Side-chain changes in a minibinder against a bacterial glutathione S-transferase family protein

The site on this bacterial glutathione S-transferase family protein posed a mixed chemical problem. Aromatic rings, methionines and leucines, which suit nonpolar partners, lay among arginines and lysines, whose charges need water or well-placed oxygen atoms. A binder had to accommodate both kinds of surface. All structures and outcomes described here were computational predictions, and none came from an assay.

Target sequence: MITLYHCQDARSLRCLWALEELQLPYELKAMAFPPRVHAPELLSLHPTGTVPLLLDGEQILFESAACLEYLACRDRSRGLAVASDDPHFGAWLNWLHFGEASLTTPLATMMRYAHFEPEPRRQPAVVADHRTIFLDRLQLVERALQDREYLVADRFTVADISVGYAFVLARMLKLLGDLSPALQAYWGRLQQRPAYLAARAAQKVAMASLVPAA

Starting binder sequence: SEEEEILEKFFQTVYDLFSGDDEASGEDPADLREDAAELVRYFRYYAAFSAGDITGQEDPMEFYRLVFG

In silico complex, binder last:
Amino acid sequence: MITLYHCQDARSLRCLWALEELQLPYELKAMAFPPRVHAPELLSLHPTGTVPLLLDGEQILFESAACLEYLACRDRSRGLAVASDDPHFGAWLNWLHFGEASLTTPLATMMRYAHFEPEPRRQPAVVADHRTIFLDRLQLVERALQDREYLVADRFTVADISVGYAFVLARMLKLLGDLSPALQAYWGRLQQRPAYLAARAAQKVAMASLVPAA
Amino acid sequence: SEEEEILEKFFQTVYDLFSGDDEASGEDPADLREDAAELVRYFRYYAAFSAGDITGQEDPMEFYRLVFG
Repeated sequence: MITLYHCQDARSLRCLWALEELQLPYELKAMAFPPRVHAPELLSLHPTGTVPLLLDGEQILFESAACLEYLACRDRSRGLAVASDDPHFGAWLNWLHFGEASLTTPLATMMRYAHFEPEPRRQPAVVADHRTIFLDRLQLVERALQDREYLVADRFTVADISVGYAFVLARMLKLLGDLSPALQAYWGRLQQRPAYLAARAAQKVAMASLVPAA
Repeated sequence: SEEEEILEKFFQTVYDLFSGDDEASGEDPADLREDAAELVRYFRYYAAFSAGDITGQEDPMEFYRLVFG
């Protein structure tokens, strides 16, 4: 049984989306907040207290790009991974890690220093710098999408999920209007996938179940 | 009070980020606003249930670490 610890629109959405693309059975554990009070088992398994936390038998995974690779390679039947002997393997691996390390990280830094740190610790220059870094790095994504629907291997893979999640954060930061038409169209294609819509619906149901009826 | 102001600012921050109404989004703005409102209702419920355990300067950063860290 696969268990995914999740909070609405957190990095764990990558995992939830991949589970839906693969049509794998899973238990979704939406987090009661704060976990130190309402979900201490998360902290005992994963002391840094982040989601995702992905459990599959004895496997414990908490890096979202690793979770994506693990799931796509665990069930190859839907072509979400690229095999290590495929000429597209290097590019697939590169985009998979780029989505988290290069795209999501500057957006998370912007959120931290623009919205969540106490006011004396806010850092407008850091926010501005990371906005520039993010937009500059998106030029690489745009080049990869020239005359292509998806990033690599002429099909949808977990690399598209990894990079795609950065657009969820970009929406929150009101950056989508700054993107090229090609990047906006790419995000539009990703958002229309039935599995993305199913992931959105599953998290909505799970979060609603955390607040009891009257 | 200072505690109430911190909580209301946190709730407003969560609502604003998660309802993020961006013309280029492609998601239904009403659905985003409904989802953000439900998430805020969720946090208000757990704050009230936990009798102030979700207060102070650590709560916004604890949420940040859970979701974005």

The 69-residue binder had three helices. Helix 1 lay against target H115, F116 and M172, and the following loop passed target R171. Helix 2 ran from target R200 and K204 to F33 and H38, while helix 3 touched both F33 and F116 of the target. Each variant was made from the best design so far, the incumbent, and compared with it. All changes were in the binder.

(1) G20S/E27M/L39F scored far below the starting design. In the first loop, the G20 backbone had hydrogen-bonded to target R171, and E27 had engaged target Q191, Y196 and R200; in helix 2, L39 had rested on target Q8. The variant could not be placed reliably on the target. Lost charge, reduced loop flexibility and added bulk were all possible causes.

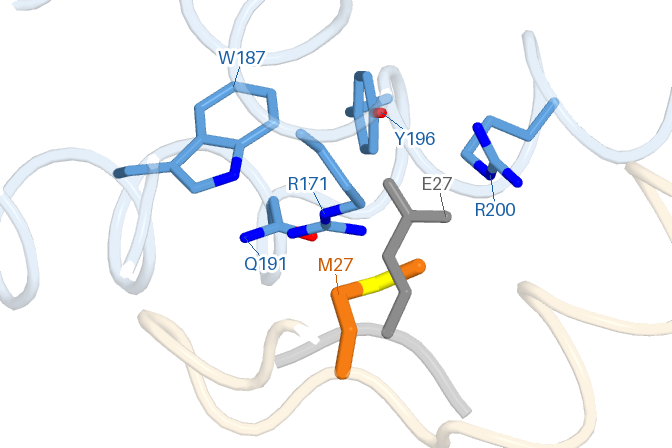
E27M is shown with target R171, Q191, Y196 and R200, with the old side chain gray, the new one orange and target residues blue. Here and below, any dashes link polar atoms that lie close in one sampled model; only those that persist from model to model count as bonds in the text.

(2) D35E was predicted to be strongly deleterious. D35, in helix 2, had formed salt bridges with target R200 and K204, and with glutamate no dependable binding mode emerged. Because the change kept the charge and added only a methylene group, the position of the carboxylate appeared to be critical.

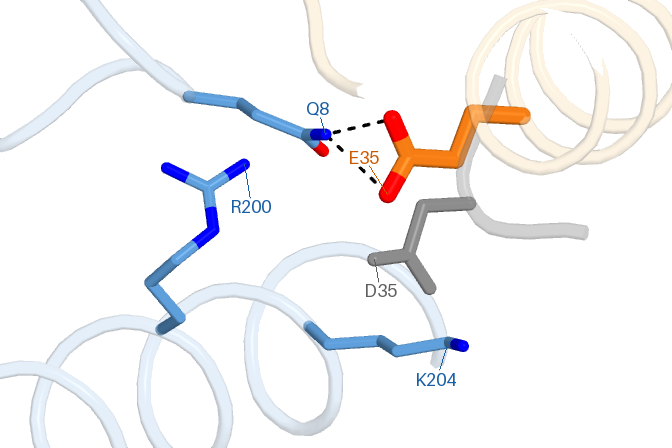
D35E is shown beside target Q8, R200 and K204.

(3) Y46M gave a far poorer predicted binder. The helix 2 tyrosine had lain against target A32, H38 and L210 and hydrogen-bonded to the L210 backbone. The variant's placement was uncertain, so its contacts could not be read. A flexible methionine, lacking both ring and hydroxyl, probably could not fill the same role.

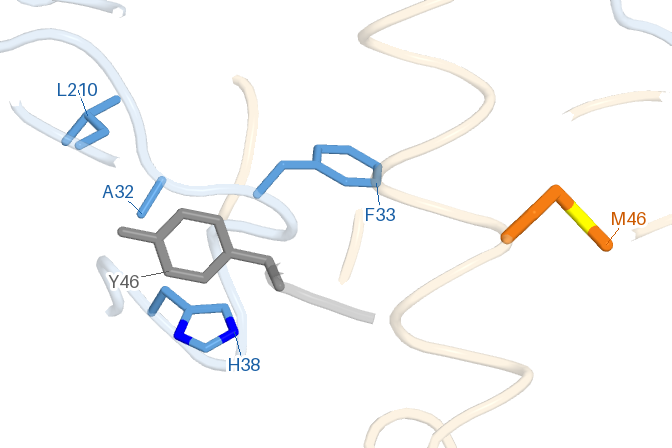
Y46M is shown with target A32, F33, H38 and L210, the variant superimposed on the earlier design's pose.

(4) D21S/E38L/F49L was computed to be highly favorable and became the incumbent. In helix 2, E38 had made no stable contact, whereas L38 packed against target M207 and A208. L49 settled onto target H38, which F49 had only grazed, and loop residue 21 stayed marginal near target K174. Elsewhere, the backbones of binder T55 and Q57 gained hydrogen bonds to target R36. A better nonpolar fit along helix 2 was plausible, but no single change could be credited.

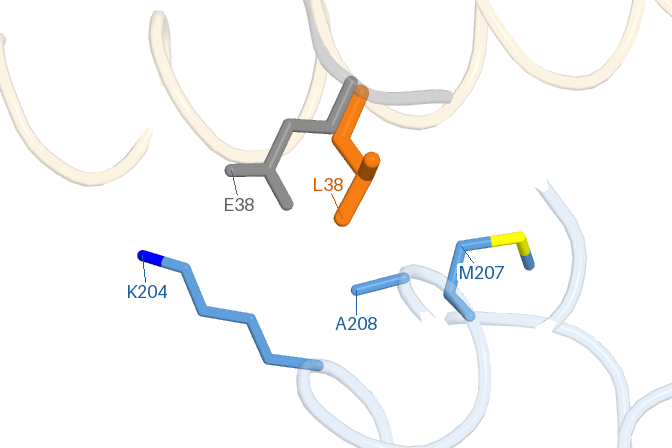
E38L is shown alongside target K204, M207 and A208.

(5) E34I scored below the incumbent. E34, in helix 2, had both lain along target K204 and formed a salt bridge with it, while isoleucine hardly reached the lysine. The bond from the binder T55 backbone to target R36 also disappeared. The result suggested that an acid served better here than a branched hydrocarbon.

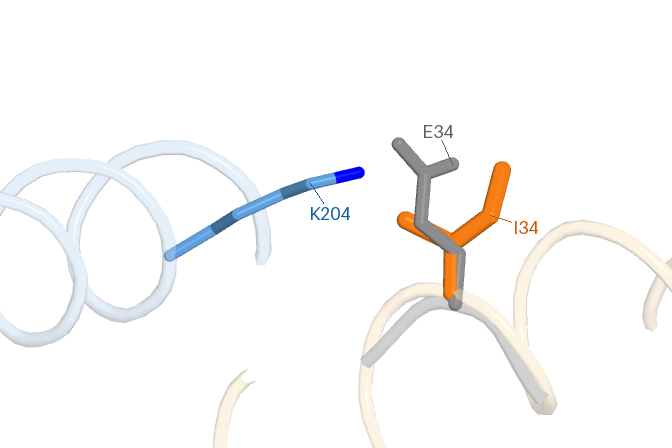
E34I is shown next to target K204.

(6) T55M was computed to be unfavorable. This second-loop residue exchanged its backbone hydrogen bond to target R36 for packing against target P34, and binder Y42 lost its hydrogen bonds to the backbone of target M31 and F33. New contacts also appeared, including binder F10 and F18 on target F33, so the cost may have come from a wider shift in fit.

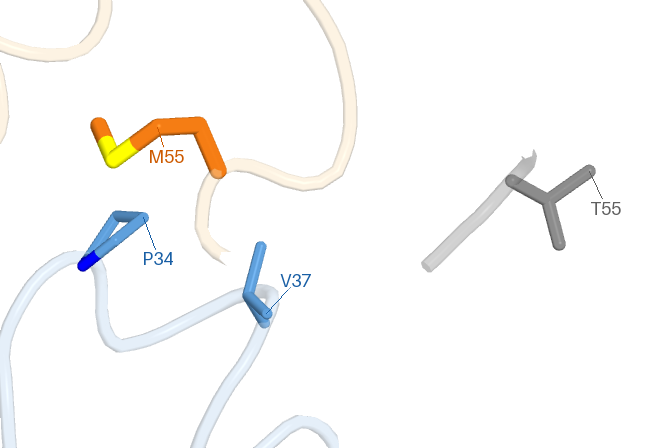
T55M is shown with target P34 and V37, the old binder superimposed on the new pose.

(7) Y64W was predicted to be neutral and was not retained. In helix 3, tryptophan reproduced the tyrosine's packing against target A108, M111, R112 and F116, as well as its hydrogen bond to the A108 backbone. Both side chains combine an aromatic face with a hydrogen-bond donor, which probably explained their equivalence.

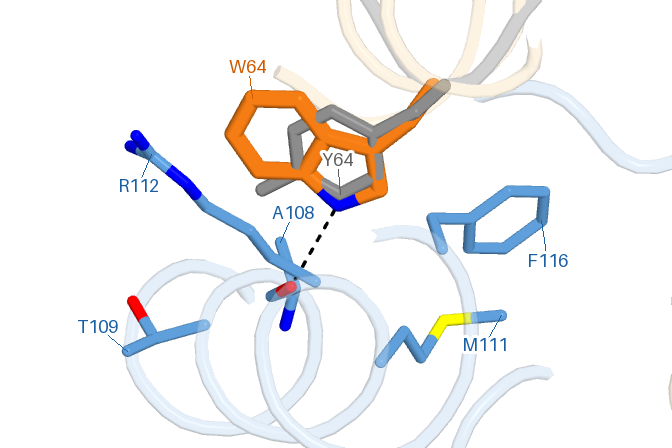
Y64W is shown among target A108, M111, R112 and F116.

(8) T13N/G20M/D35P scored far below the incumbent. T13, in helix 1, had touched target H115 and F116, the G20 backbone had bonded to target R171, and D35 had engaged target Q8, R200 and K204. No trustworthy complex was obtained. Proline removes the charge and tends to disrupt helices, making D35P a likely contributor in view of variant 2, although it was not isolated.

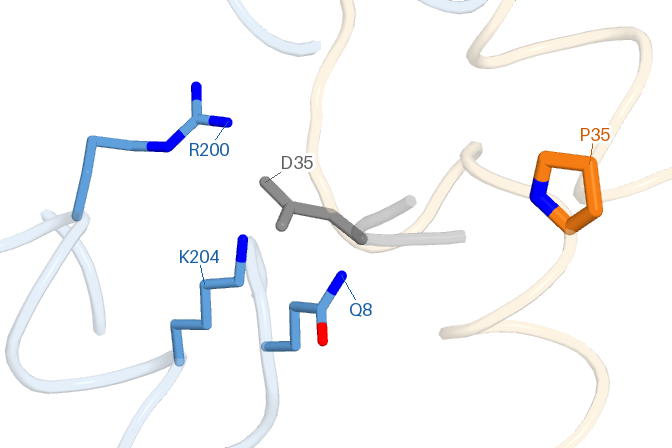
D35P is shown with target Q8, R200 and K204, the variant overlaid on the earlier design's pose.

(9) D59F was predicted to be beneficial and was carried forward in the new incumbent. The helix 3 aspartate had only brushed target F33, whereas phenylalanine packed against it. Binder L17 also gained contact with target M111, although binder Y42 and Y46 lost hydrogen bonds to the backbones of target F33 and L210, respectively. An aromatic ring was presumably a better neighbor for F33 than a carboxylate.

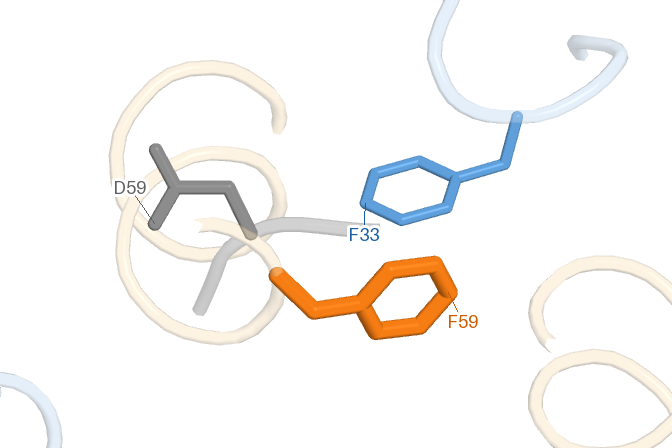
D59F is shown beside target F33.

(10) D22L/L39I/F68N scored about level with the incumbent and was set aside. Loop residue 22 lost its hydrogen bond to the target G177 backbone, while I39 preserved the contact with target Q8. In helix 3, N68 hydrogen-bonded to target R11 but gave up the phenylalanine's packing on target M111, F116, L169 and M172. Gains elsewhere, including a bond from the binder V67 backbone to target R11, may have compensated.

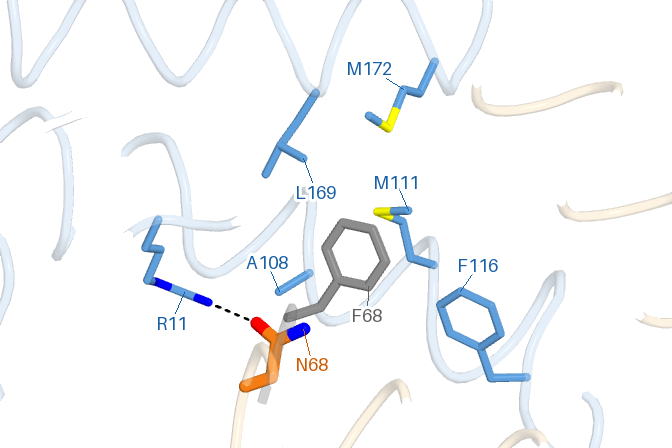
F68N is shown with target R11, M111, F116, L169 and M172.

(11) G69Y was computed to be neutral, leaving the incumbent in place. The terminal glycine had scarcely touched target R11, and the tyrosine hydrogen-bonded to it through the backbone. The ring itself found no steady partner, which may explain why the larger residue brought no advantage.

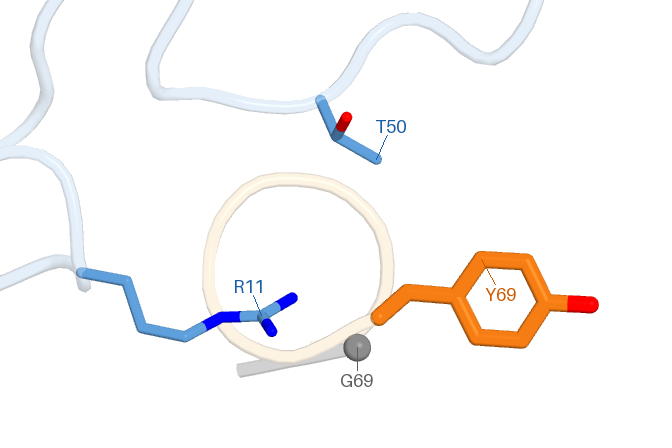
G69Y is shown near target R11 and T50.

(12) E27D gave a comparable predicted binder and was not adopted. The shorter loop residue kept the salt bridge to target R200, added another to R171, and hydrogen-bonded to Q191 instead of Y196. Unlike helical position 35, this position accepted either acid, perhaps because a loop could adjust among several nearby partners.

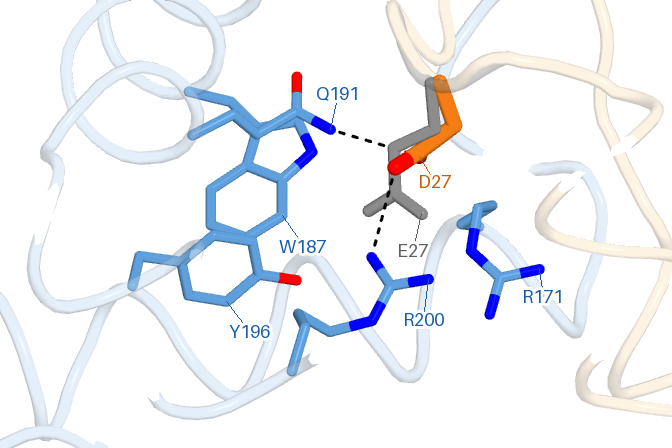
E27D is shown among target R171, Q191, Y196 and R200.

(13) M61N was predicted to be neutral, and the incumbent stood. M61, in helix 3, had rested on target F116 and E117, whereas asparagine made no persistent contact. Binder Y64 also lost packing on target A108 and M111, while binder Y46 regained target L210. The methionine's contacts therefore seemed dispensable.

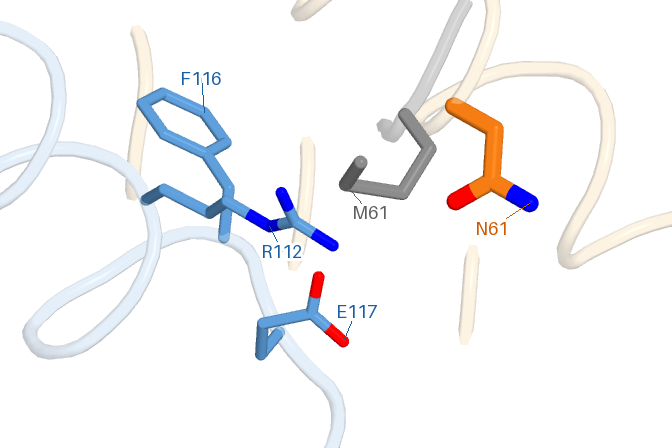
M61N is shown with target R112, F116 and E117.

(14) L17N/Y46V/E62Y was computed to be strongly unfavorable. L17, in helix 1, had contacted target M111, H115, F116 and M172; asparagine kept only H115, to which it also hydrogen-bonded. V46 retained target F33 but lost A32 and H38. In helix 3, Y62 still lay on target F33 and P34 but lacked the salt bridge to R36. Any of these losses could have contributed, and a cost at position 46 would agree with variant 3.

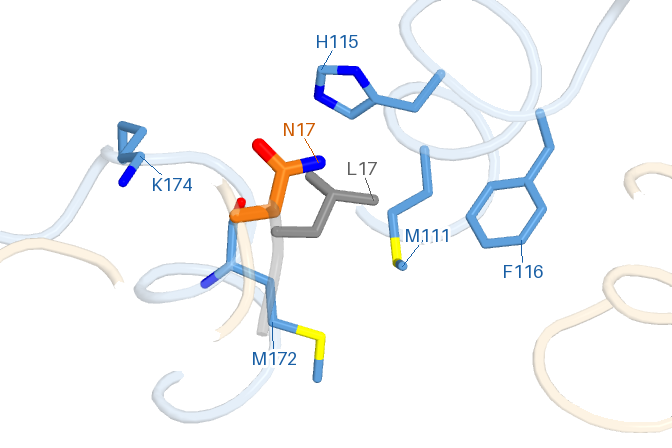
L17N is shown beside target M111, H115, F116 and M172.

(15) S25W scored on a par with the incumbent and was not kept. The loop serine had lain against target R171; tryptophan instead reached target L176, G177 and Q184, with the backbone bond to Q191 intact. Binder F18 and G20 lost their backbone hydrogen bonds to target R171, so the added packing may have been offset nearby.

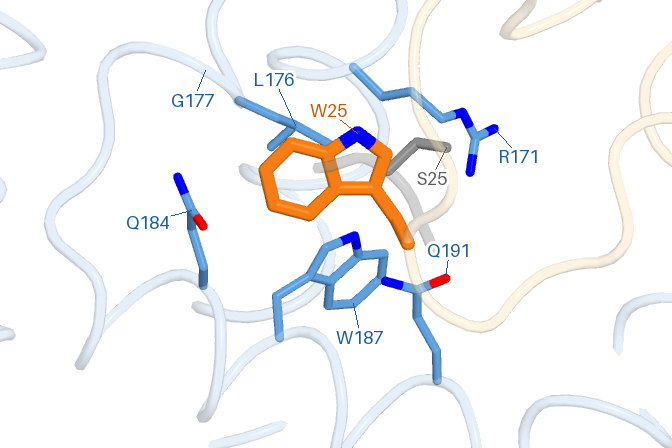
S25W is shown with target R171, L176, G177, Q184 and Q191.

(16) For L17M the prediction was neutral, and leucine was retained. Methionine covered the same patch of target M111, H115, F116 and M172. This helix 1 position thus appeared to accept another nonpolar side chain of similar size, without requiring the branched shape of leucine.

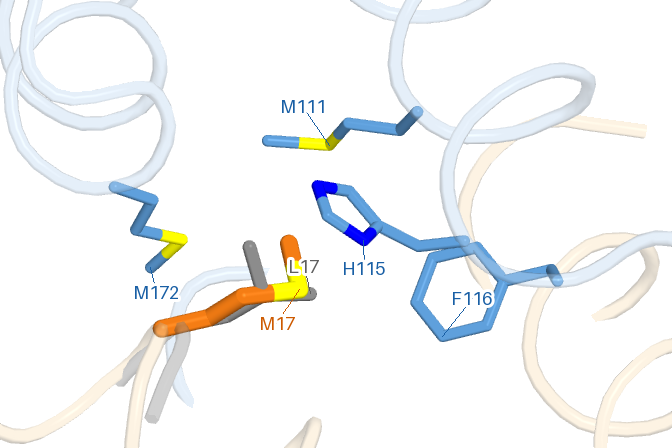
L17M is shown among target M111, H115, F116 and M172.

(17) D22M/L38S/R41M was computed to make little difference and was not carried forward. D22 and R41 had hydrogen-bonded to the backbones of target G177 and P212, respectively, and L38 had packed against target K204 and A208. None of the replacements held a stable contact, and the contacts did not explain this tolerance. The result cautioned against attributing the gain in variant 4 to L38 packing alone.

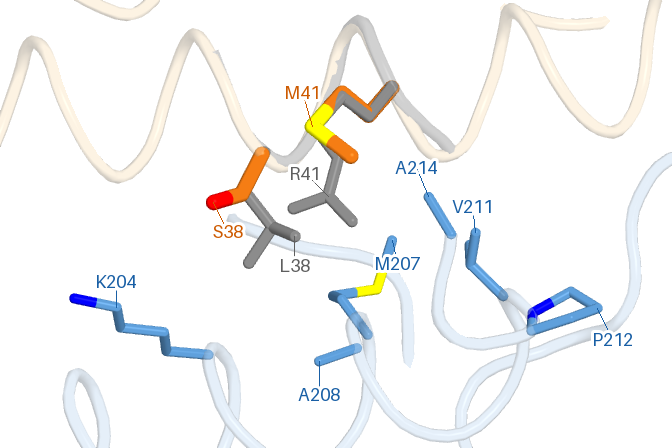
L38S/R41M is shown with target K204, M207, A208, V211 and P212.

(18) A24N was predicted to be neutral and did not displace the incumbent. Asparagine kept the loop alanine's contacts with target L176 and Q184 and added G177, while binder D22 lost its hydrogen bond to the G177 backbone. The loop appeared merely to trade one minor interaction for another.

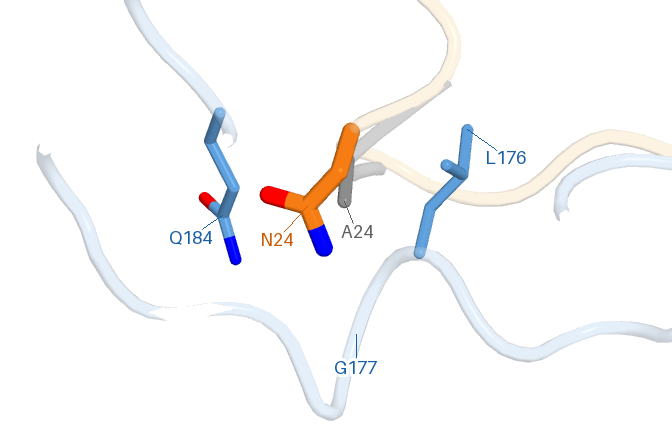
A24N is shown beside target L176, G177 and Q184.

The best design overall was variant 9, which carried D21S/E38L/F49L/D59F. It scored far above the starting design, and its interface was predicted with confidence.

Final binder sequence: SEEEEILEKFFQTVYDLFSGSDEASGEDPADLREDAALLVRYFRYYAALSAGDITGQEFPMEFYRLVFG

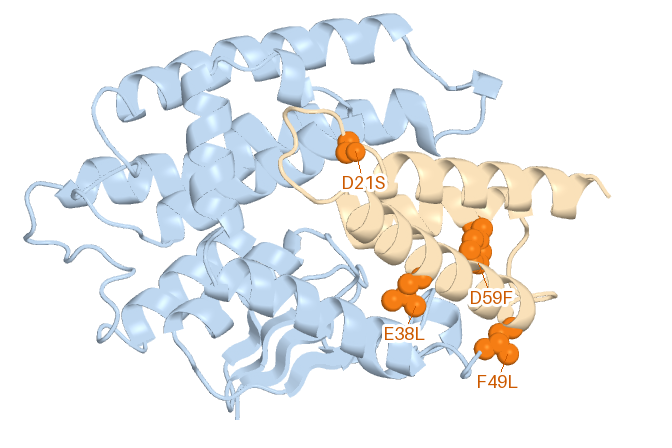
The whole final complex is shown with the target pale blue, the binder pale orange and the side chains that differ from the start as orange spheres.

Taken together, the predictions favored acids facing the target's basic patch at R200 and K204. Binder position 35 called for aspartate specifically, position 34 did better with glutamate than with isoleucine, and position 27 accepted either acid. Around target F33 and H38 they favored aromatic residues, with tyrosine at binder position 46 and phenylalanine at 59 each supported by a single change. Binder Y42, F43, F63 and L66 also met target F33 but were never varied. Near target M111 and F116, leucine or methionine suited binder position 17, and tyrosine or tryptophan suited position 64. Binder S21, L38 and L49 were favored as a group.

The predictions argued against lengthening binder D35, exchanging E34 for a hydrocarbon, removing the Y46 ring or placing methionine at 55. Replacements at binder T13, G20 and E62, and asparagine at 17, occurred only in unfavorable combinations and so remained suspect without being individually implicated. Larger residues at 24, 25 and 69 brought no predicted gain. What the predictions favored most consistently was a well-placed carboxylate against the target's basic patch and aromatic cover for the surface around its F33.